# Designing a minibinder for a cupin surface

How can a small helical protein cover hydrophobic side chains while satisfying the charges and exposed backbone around them? That was the problem posed by this site on a cupin domain-containing protein from Sphingomonadales.

Target sequence: MTIVCFGSLDPAGVDAGPASDRIVSGDPRATLWVYHESEDGRFSAGVWQCTPGRWRIACEEQEYCHILSGSGAVISSDGRRFSITAGDQFVVPSGFVGEWEVVETMKKNWVVMLP

Starting binder: KKFEEAYEALKNERGISLKEAKDAVKKILNDKEIKEFVESEYFKELQKYMSDIAFFILKYILLQ

Folding the sequences together gives this model.
């Protein structure tokens, strides 16, 4: 068994844009690369990139995010805005309801644990 | 009819891991049918019942 280095893999990306009925503004277009998935499918890690836009999110997963480039925000359901940009690291906890906004095309590393 | 069956299996997936969801679909659909299923309106409807990232990880898993 070995470690999984993102730089040594080149998985095909999948189109991962938000559902049209969740889009608040813009035309966000996202791509998802999955570099690792646990055998039971509950733990995954990879890369995501998305063009500008804003959409509603409701998270059943726990997600660690490390922003590599771009800018935007996560907005909680009570309207609080958490600006995010390259270098920021944060967790979107399970049960979070709000919005994701991309202002400049954003790229992130992500790790997800599904319930 | 097969796509509807696969959709219903996934819709009732509360508490099921993505591996279990993949296995349930593969009992109903072969690889060619799965490629068609993930582009179908049945599969797209599932996005309403799960977070976007979970949905797209599921899509990725099904296409492997």
């Amino acid at each position: 068994m070995t470690i999984v280095c993102f730089g040594s893999l080149d998985p095909a990306g999948v189109d991962a844009g938000p559902a049209s009925d969740r889009i608040v503004s813009g035309d966000p277009r996202a791509t998802l690369w999955v570099y690792h998935e646990s055998e039971d499918g509950r733990f995954s890690a990879g890369v995501w990139q998305c063009t500008p836009g804003r959409w509603r999110i409701a998270c059943e997963e726990q997600e660690y995010c490390h922003i590599l480039s771009g800018s935007g925000a996560v907005i909680s359901s009570d309207g609080r805005r958490f600006s995010i940009t390259a270098g920021d690291q944060f967790v979107v906890p399970s049960g979070f309801v709000g919005e994701w906004e991309v202002v400049e095309t954003m790229k992130k590393n992500w790790v997800v644990m599904l319930p | 009819k097969k796509f509807e069956e696969a959709y219903e299996a996934l819709k009732n997936e509360r508490g099921i891991s993505l591996k279990e969801a993949k296995d349930a679909v593969k009992k109903i659909l072969n690889d060619k049918e799965i490629k068609e299923f993930v582009e179908s309106e049945y599969f797209k409807e599932l996005q309403k019942y799960m977070s976007d990232i979970a949905f797209f990880i599921l899509k990725y898993i099904l296409l492997q």

The target's strands presented Leu32, Val34, Trp110 and Val112, while the same site held acidic Glu37, Glu60 and Glu61 and basic Arg22 and Arg42. All structures and binding outcomes here came from computation, not measurement.

Each design made two replacements in the template, meaning the best binder so far. The first template was the starting binder, which could not be placed reliably on the target.

## 1. Binder positions 19 and 60

Following lysine 19 to serine and tyrosine 60 to glutamate, the binder was predicted to bind about as tightly as the template. Neither had a dependable pose to interpret, and the template stayed.

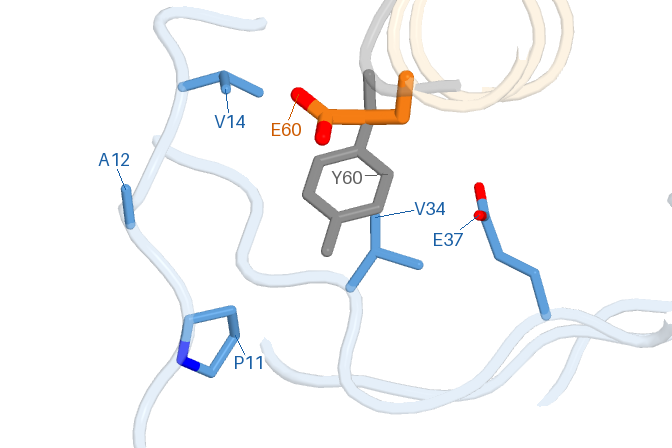
Tyrosine 60 to glutamate, with the old side chain gray, the new one orange, and target residues including Val14, Val34 and Glu37 blue. The close-ups each come from a single predicted structure, whose polar contacts are dashed; the text counts only contacts that most of the models share.

## 2. Binder positions 17 and 52

With serine 17 to arginine and aspartate 52 to leucine in place, the binder underperformed the template in predicted binding. Its placement remained uncertain, so contacts offered no explanation.

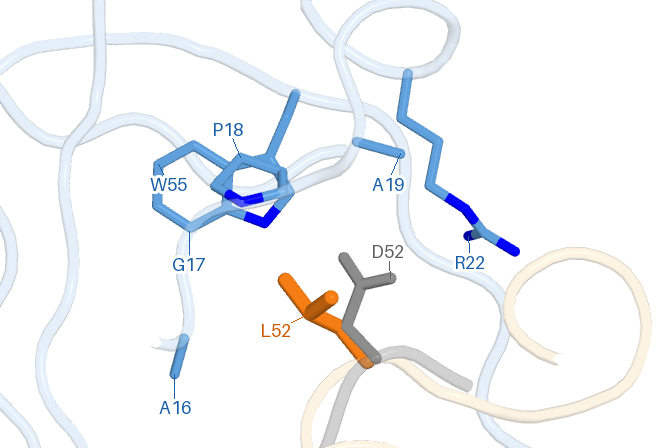
Aspartate 52 to leucine, with target Pro18, Ala19 and Arg22.

## 3. Binder positions 18 and 53

Our model estimated that leucine 18 to phenylalanine and isoleucine 53 to methionine together boosted binding. A credible pose emerged, with binder Phe18 against target Leu114 and binder Met53 against target Leu32, Trp110 and Val112. A broad ring and a longer, flexible chain plausibly fitted these hydrophobic surfaces better, though neither was tested alone. This design became the template.

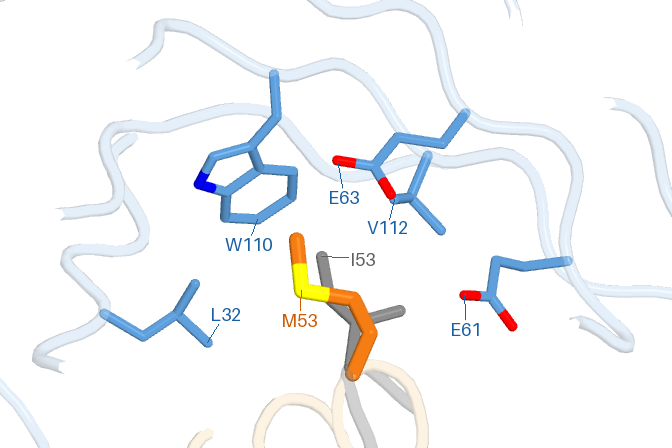
Isoleucine 53 to methionine, with target Leu32, Trp110 and Val112.

## 4. Binder positions 54 and 56

Benchmarked against the template, the variant with alanine 54 to isoleucine and phenylalanine 56 to asparagine ranked far higher for predicted binding. Both positions lay in the binder's fifth helix. Alanine had touched target Glu60, whereas isoleucine also reached Glu61 and Leu114. Phenylalanine had rested on target Asp15 and Ala16, whereas asparagine stayed against Ala16 and hydrogen-bonded to its backbone.

Elsewhere, binder Phe18 gained a backbone hydrogen bond with target Gly41, while binder Lys19 lost one with target Asp40. Fuller packing and a polar partner for exposed backbone may both have helped. Both replacements were carried forward.

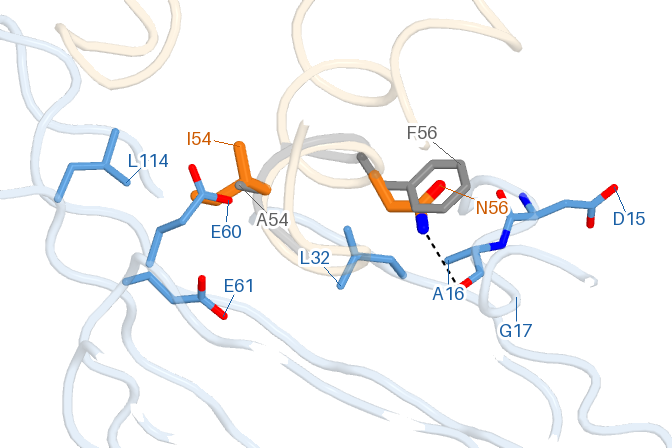
Alanine 54 to isoleucine and phenylalanine 56 to asparagine, with target Ala16, Glu60, Glu61 and Leu114.

## 5. Binder positions 19 and 52

Following lysine 19 to valine and aspartate 52 to glutamate, the binder was expected to bind less tightly. Valine still touched target Asp40 and added Gly41, but lacked a positive charge beside that acidic loop. Glutamate preserved the salt bridge to target Arg22. However, binder Gln47 lost its hydrogen bond to target Gly17, perhaps because the longer acid shifted the fit.

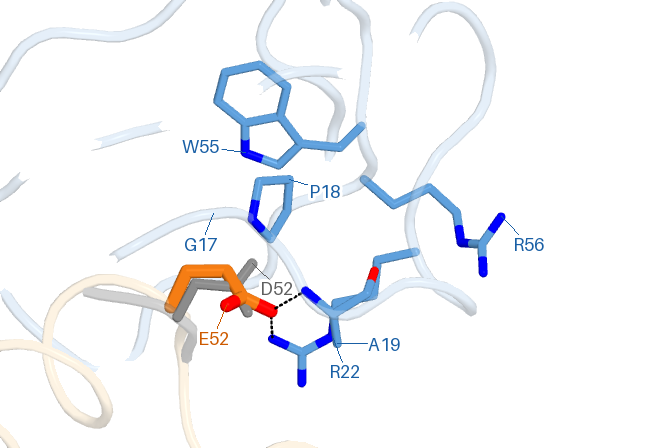
Aspartate 52 to glutamate, with target Gly17, Ala19 and Arg22.

## 6. Binder positions 1 and 61

With lysine 1 to methionine and isoleucine 61 to leucine in place, the binder outperformed the template in modelled binding. Position 1 had no lasting target contact in either form. Isoleucine had touched target Glu37, and leucine, which branches farther from the backbone, also reached Val34. Binder Glu20 gained a salt bridge with target Arg42, and binder Tyr60 met target Leu32. The contacts suggested better seating of the fifth helix, without excluding a role for methionine. Both replacements entered the template.

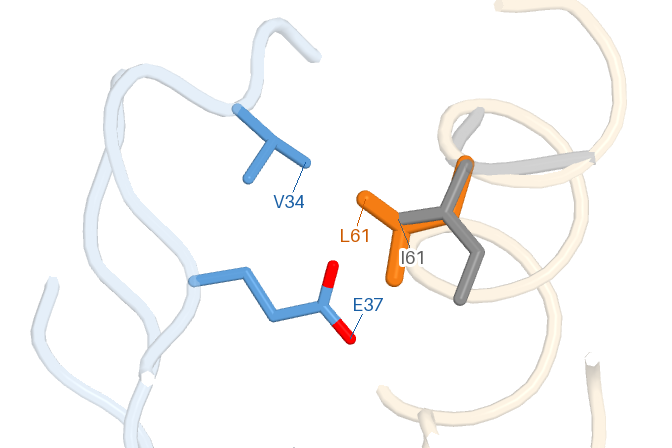
Isoleucine 61 to leucine, with target Val34 and Glu37.

## 7. Binder positions 52 and 54

Our model estimated that aspartate 52 to glutamate and isoleucine 54 to leucine greatly diminished binding. Both positions kept their partners, yet binder Glu20, Gln47 and Tyr60 lost their links to target Arg42, Gly17 and Leu32, respectively. Even chemically conservative changes of shape could apparently disturb distant contacts.

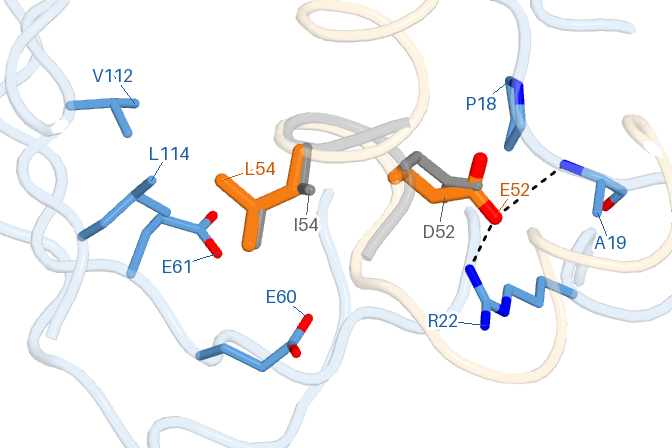
Aspartate 52 to glutamate and isoleucine 54 to leucine, with target Arg22, Glu60 and Leu114.

## 8. Binder positions 22 and 54

Against the template, the variant with lysine 22 to arginine and isoleucine 54 to valine ranked about equally for predicted binding. Arginine maintained the second helix's salt bridge with target Glu37. Valine no longer reached target Leu114 but still touched Glu60 and Glu61. Like isoleucine, it branches next to the backbone, which may explain the tolerance. The template was retained.

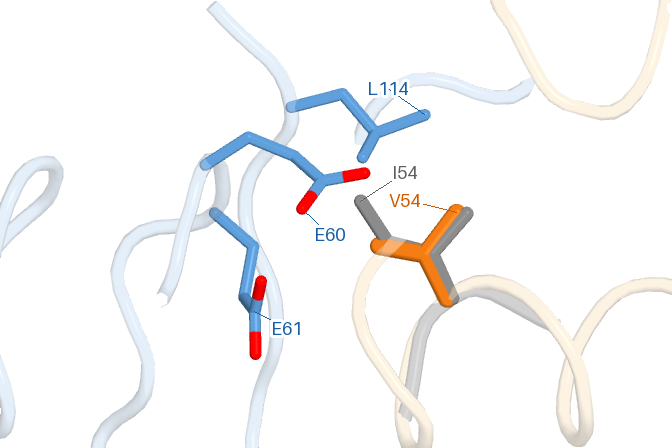
Isoleucine 54 to valine, with target Glu60, Glu61 and Leu114.

## 9. Binder positions 54 and 60

Following isoleucine 54 to valine and tyrosine 60 to asparagine, the binder was predicted to bind less tightly. Valine again fell short of target Leu114. Tyrosine had covered target Val14, Leu32, Trp33 and Val34, whereas asparagine lay against only the valines and hydrogen-bonded to the backbone of target Ala12 and Leu32. Because design 8 had tolerated binder Val54, the missing ring seemed the likelier cause.

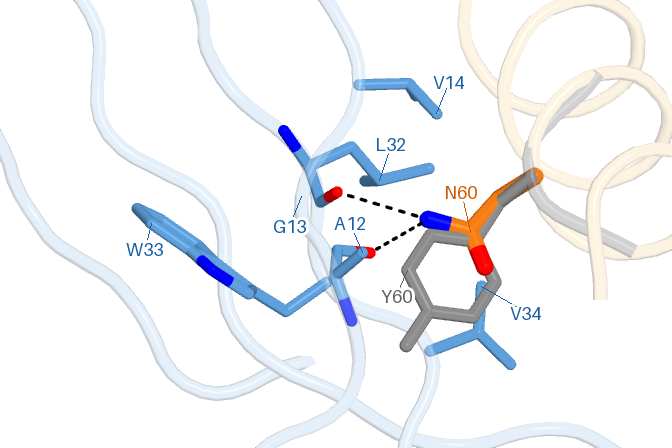
Tyrosine 60 to asparagine, with target Val14, Leu32, Trp33 and Val34.

## 10. Binder positions 51 and 61

With serine 51 to tyrosine and leucine 61 to glutamate in place, the binder fell far below the template in computed binding, and its pose became uncertain. Serine, in a loop, had hydrogen-bonded to target Glu60 and Glu61, and leucine had touched target Val34 and Glu37. Crowding and charge repulsion were possible causes, but there were no reliable new contacts to check.

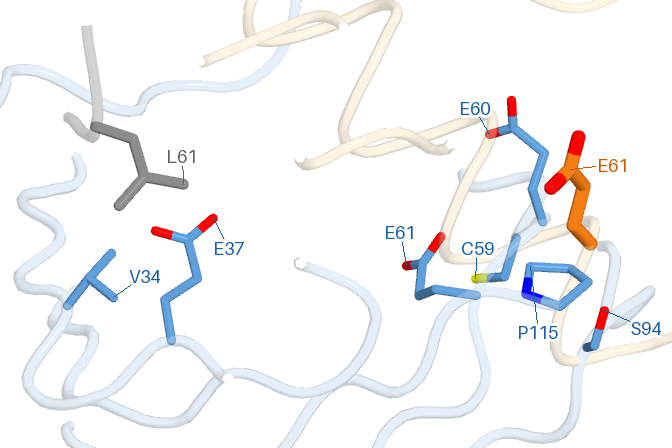
Leucine 61 to glutamate, overlaid on the template's pose, with target Val34 and Glu37.

## 11. Binder positions 19 and 47

Our model estimated that lysine 19 to arginine and glutamine 47 to arginine diminished binding. Binder Arg19 stayed against target Asp40 and added a hydrogen bond to the backbone of target Glu39. Binder Arg47, in the fourth helix, reproduced glutamine's contacts with target Gly17, Ala19 and Arg22. The contacts did not explain the decline.

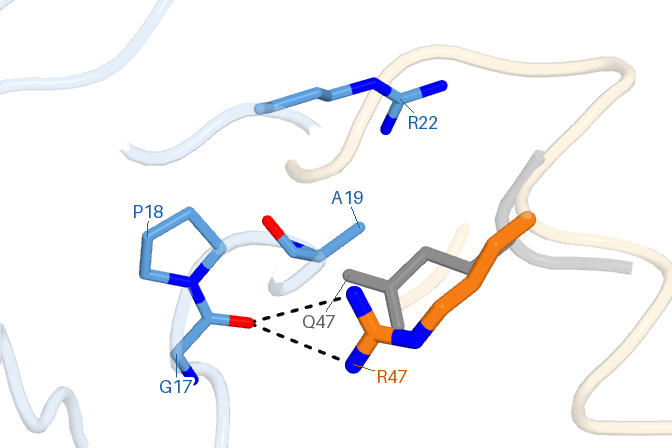
Glutamine 47 to arginine, with target Gly17, Ala19 and Arg22.

## 12. Binder positions 18 and 61

Compared with the template, the variant with phenylalanine 18 to leucine and leucine 61 to glutamate ranked lower for predicted binding. Binder Leu18 still touched target Gly41 and Leu114 but lost the backbone hydrogen bond to Gly41. At binder position 61, glutamate gave up target Val34 and brought a negative charge close to target Glu37. Looser anchoring and repulsion may both have mattered.

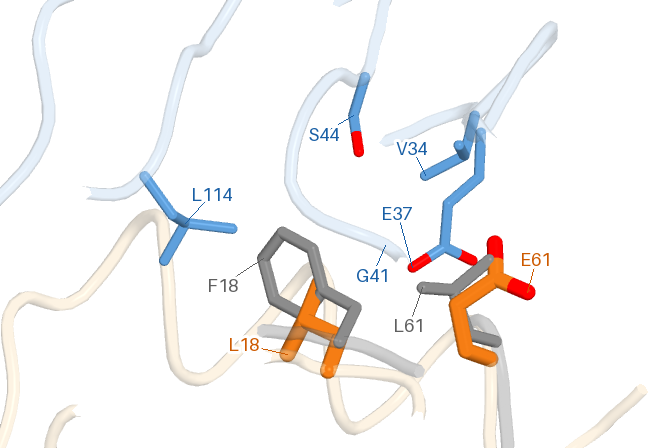
Phenylalanine 18 to leucine and leucine 61 to glutamate, with target Glu37, Gly41 and Leu114.

## 13. Binder positions 18 and 19

Following phenylalanine 18 to asparagine and lysine 19 to aspartate, the binder was expected to bind less tightly. Asparagine only grazed target Gly41 and Leu114, where the ring had rested, and aspartate scarcely met target Asp40, lysine's former partner. Binder Glu20 and Lys22 also lost their salt bridges. Removing the ring and adding an acid beside an acidic loop probably loosened the second helix's grip.

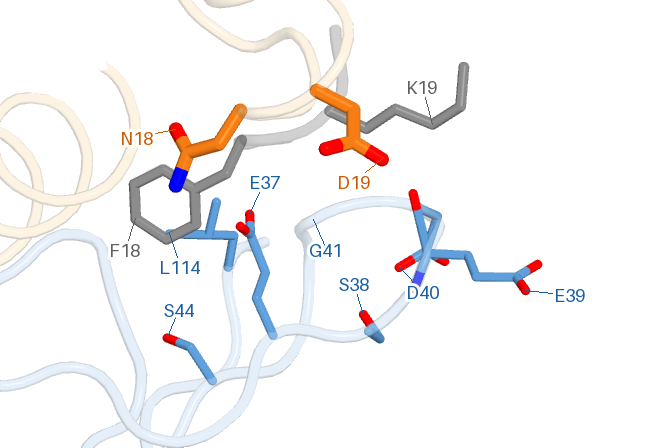
Phenylalanine 18 to asparagine and lysine 19 to aspartate, with target Asp40, Gly41 and Leu114.

## 14. Binder positions 17 and 52

With serine 17 to valine and aspartate 52 to asparagine in place, the binder greatly underperformed the template in modelled binding. Lacking a hydroxyl, valine lost serine's hydrogen bond to the backbone of target Asp40 and touched only Arg42. Asparagine reduced the salt bridge with target Arg22 to a hydrogen bond and lost the bond to target Ala19. The pair likely weakened two separate polar anchors.

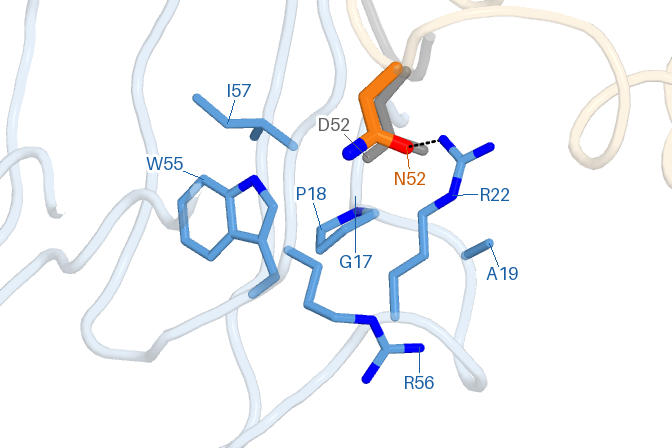
Aspartate 52 to asparagine, with target Pro18, Ala19 and Arg22.

## 15. Binder positions 52 and 56

Our model estimated that aspartate 52 to serine and asparagine 56 to aspartate sharply diminished binding. Serine hydrogen-bonded to target Arg22 but forfeited the salt bridge and the contacts with target Pro18 and Ala19. At binder position 56, the hydrogen bond moved from the backbone of target Ala16 to Gly17. An acid one helical turn away apparently could not substitute for binder Asp52.

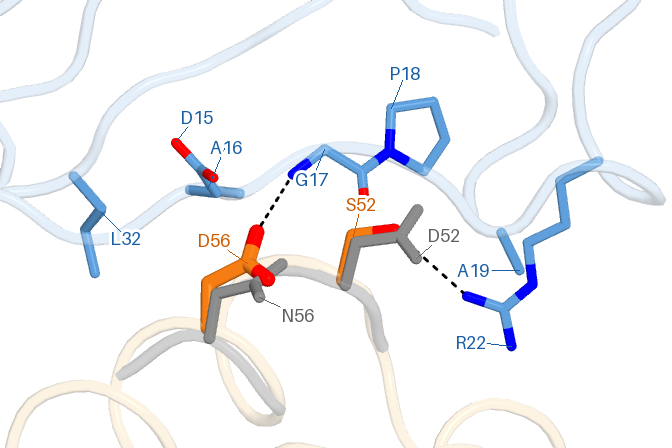
Aspartate 52 to serine and asparagine 56 to aspartate, with target Ala16, Gly17 and Arg22.

## 16. Binder positions 49 and 57

Benchmarked against the template, the variant with tyrosine 49 to leucine and isoleucine 57 to asparagine ranked lower for predicted binding. Tyrosine had merely brushed target Glu60, and leucine found no stable partner. Isoleucine had nestled among target Leu32, Val34, Trp110 and Val112, whereas asparagine kept only Trp110 and hydrogen-bonded to target Ser44. That bond probably did not repay the lost hydrophobic burial, although the replacements were not tested separately.

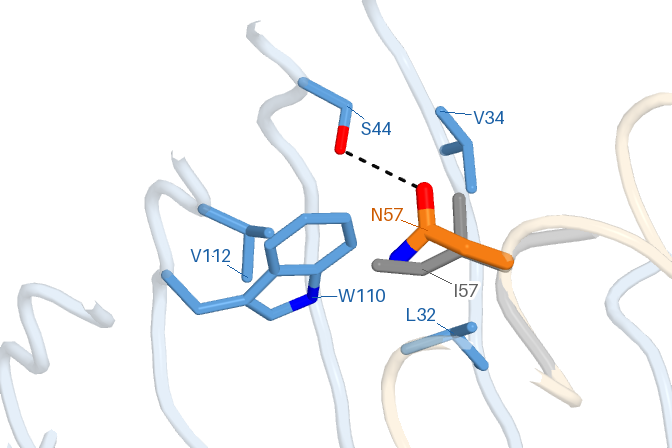
Isoleucine 57 to asparagine, with target Leu32, Ser44, Trp110 and Val112.

## What this target wanted from a binder

Design 6 was the best overall. It combined the replacements from designs 3, 4 and 6, had a confidently modelled interface, and far exceeded the start in predicted binding.

Final binder: MKFEEAYEALKNERGISFKEAKDAVKKILNDKEIKEFVESEYFKELQKYMSDMIFNILKYLLLQ

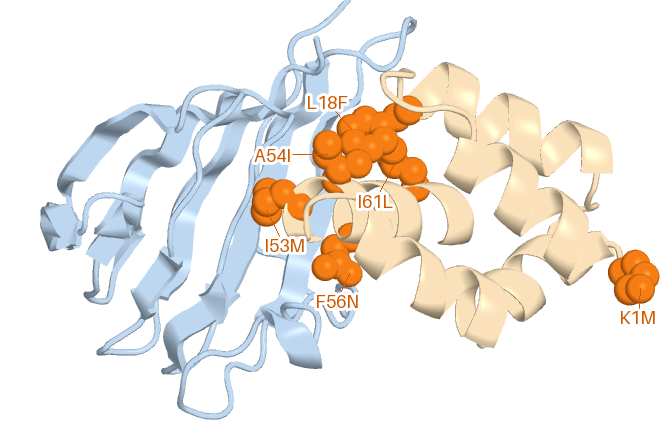
The final complex, with the target pale blue, the binder pale orange, and side chains differing from the start as orange spheres.

Because replacements came in pairs, preferences at single positions remained inferences. The predictions favored a hydrophobic face of binder Met53, Ile57, Tyr60 and Leu61 over the target's strands, with isoleucine or perhaps valine at position 54 and aromatic Phe18 against target Leu114.

Around that face, they favored short polar side chains: binder Asp52 for target Arg22, binder Ser51 for target Glu60 and Glu61, and binder Ser17 and Asn56 for exposed target backbone. Binder Glu20 and Lys22 complemented the charges of target Arg42 and Glu37, and no tested alternative improved on binder Lys19 or Gln47.

The predictions disfavored designs that lengthened or neutralized binder Asp52, placed acids at binder positions 19 or 61, or traded the large side chains at 18, 57 or 60 for asparagine, even where new hydrogen bonds formed.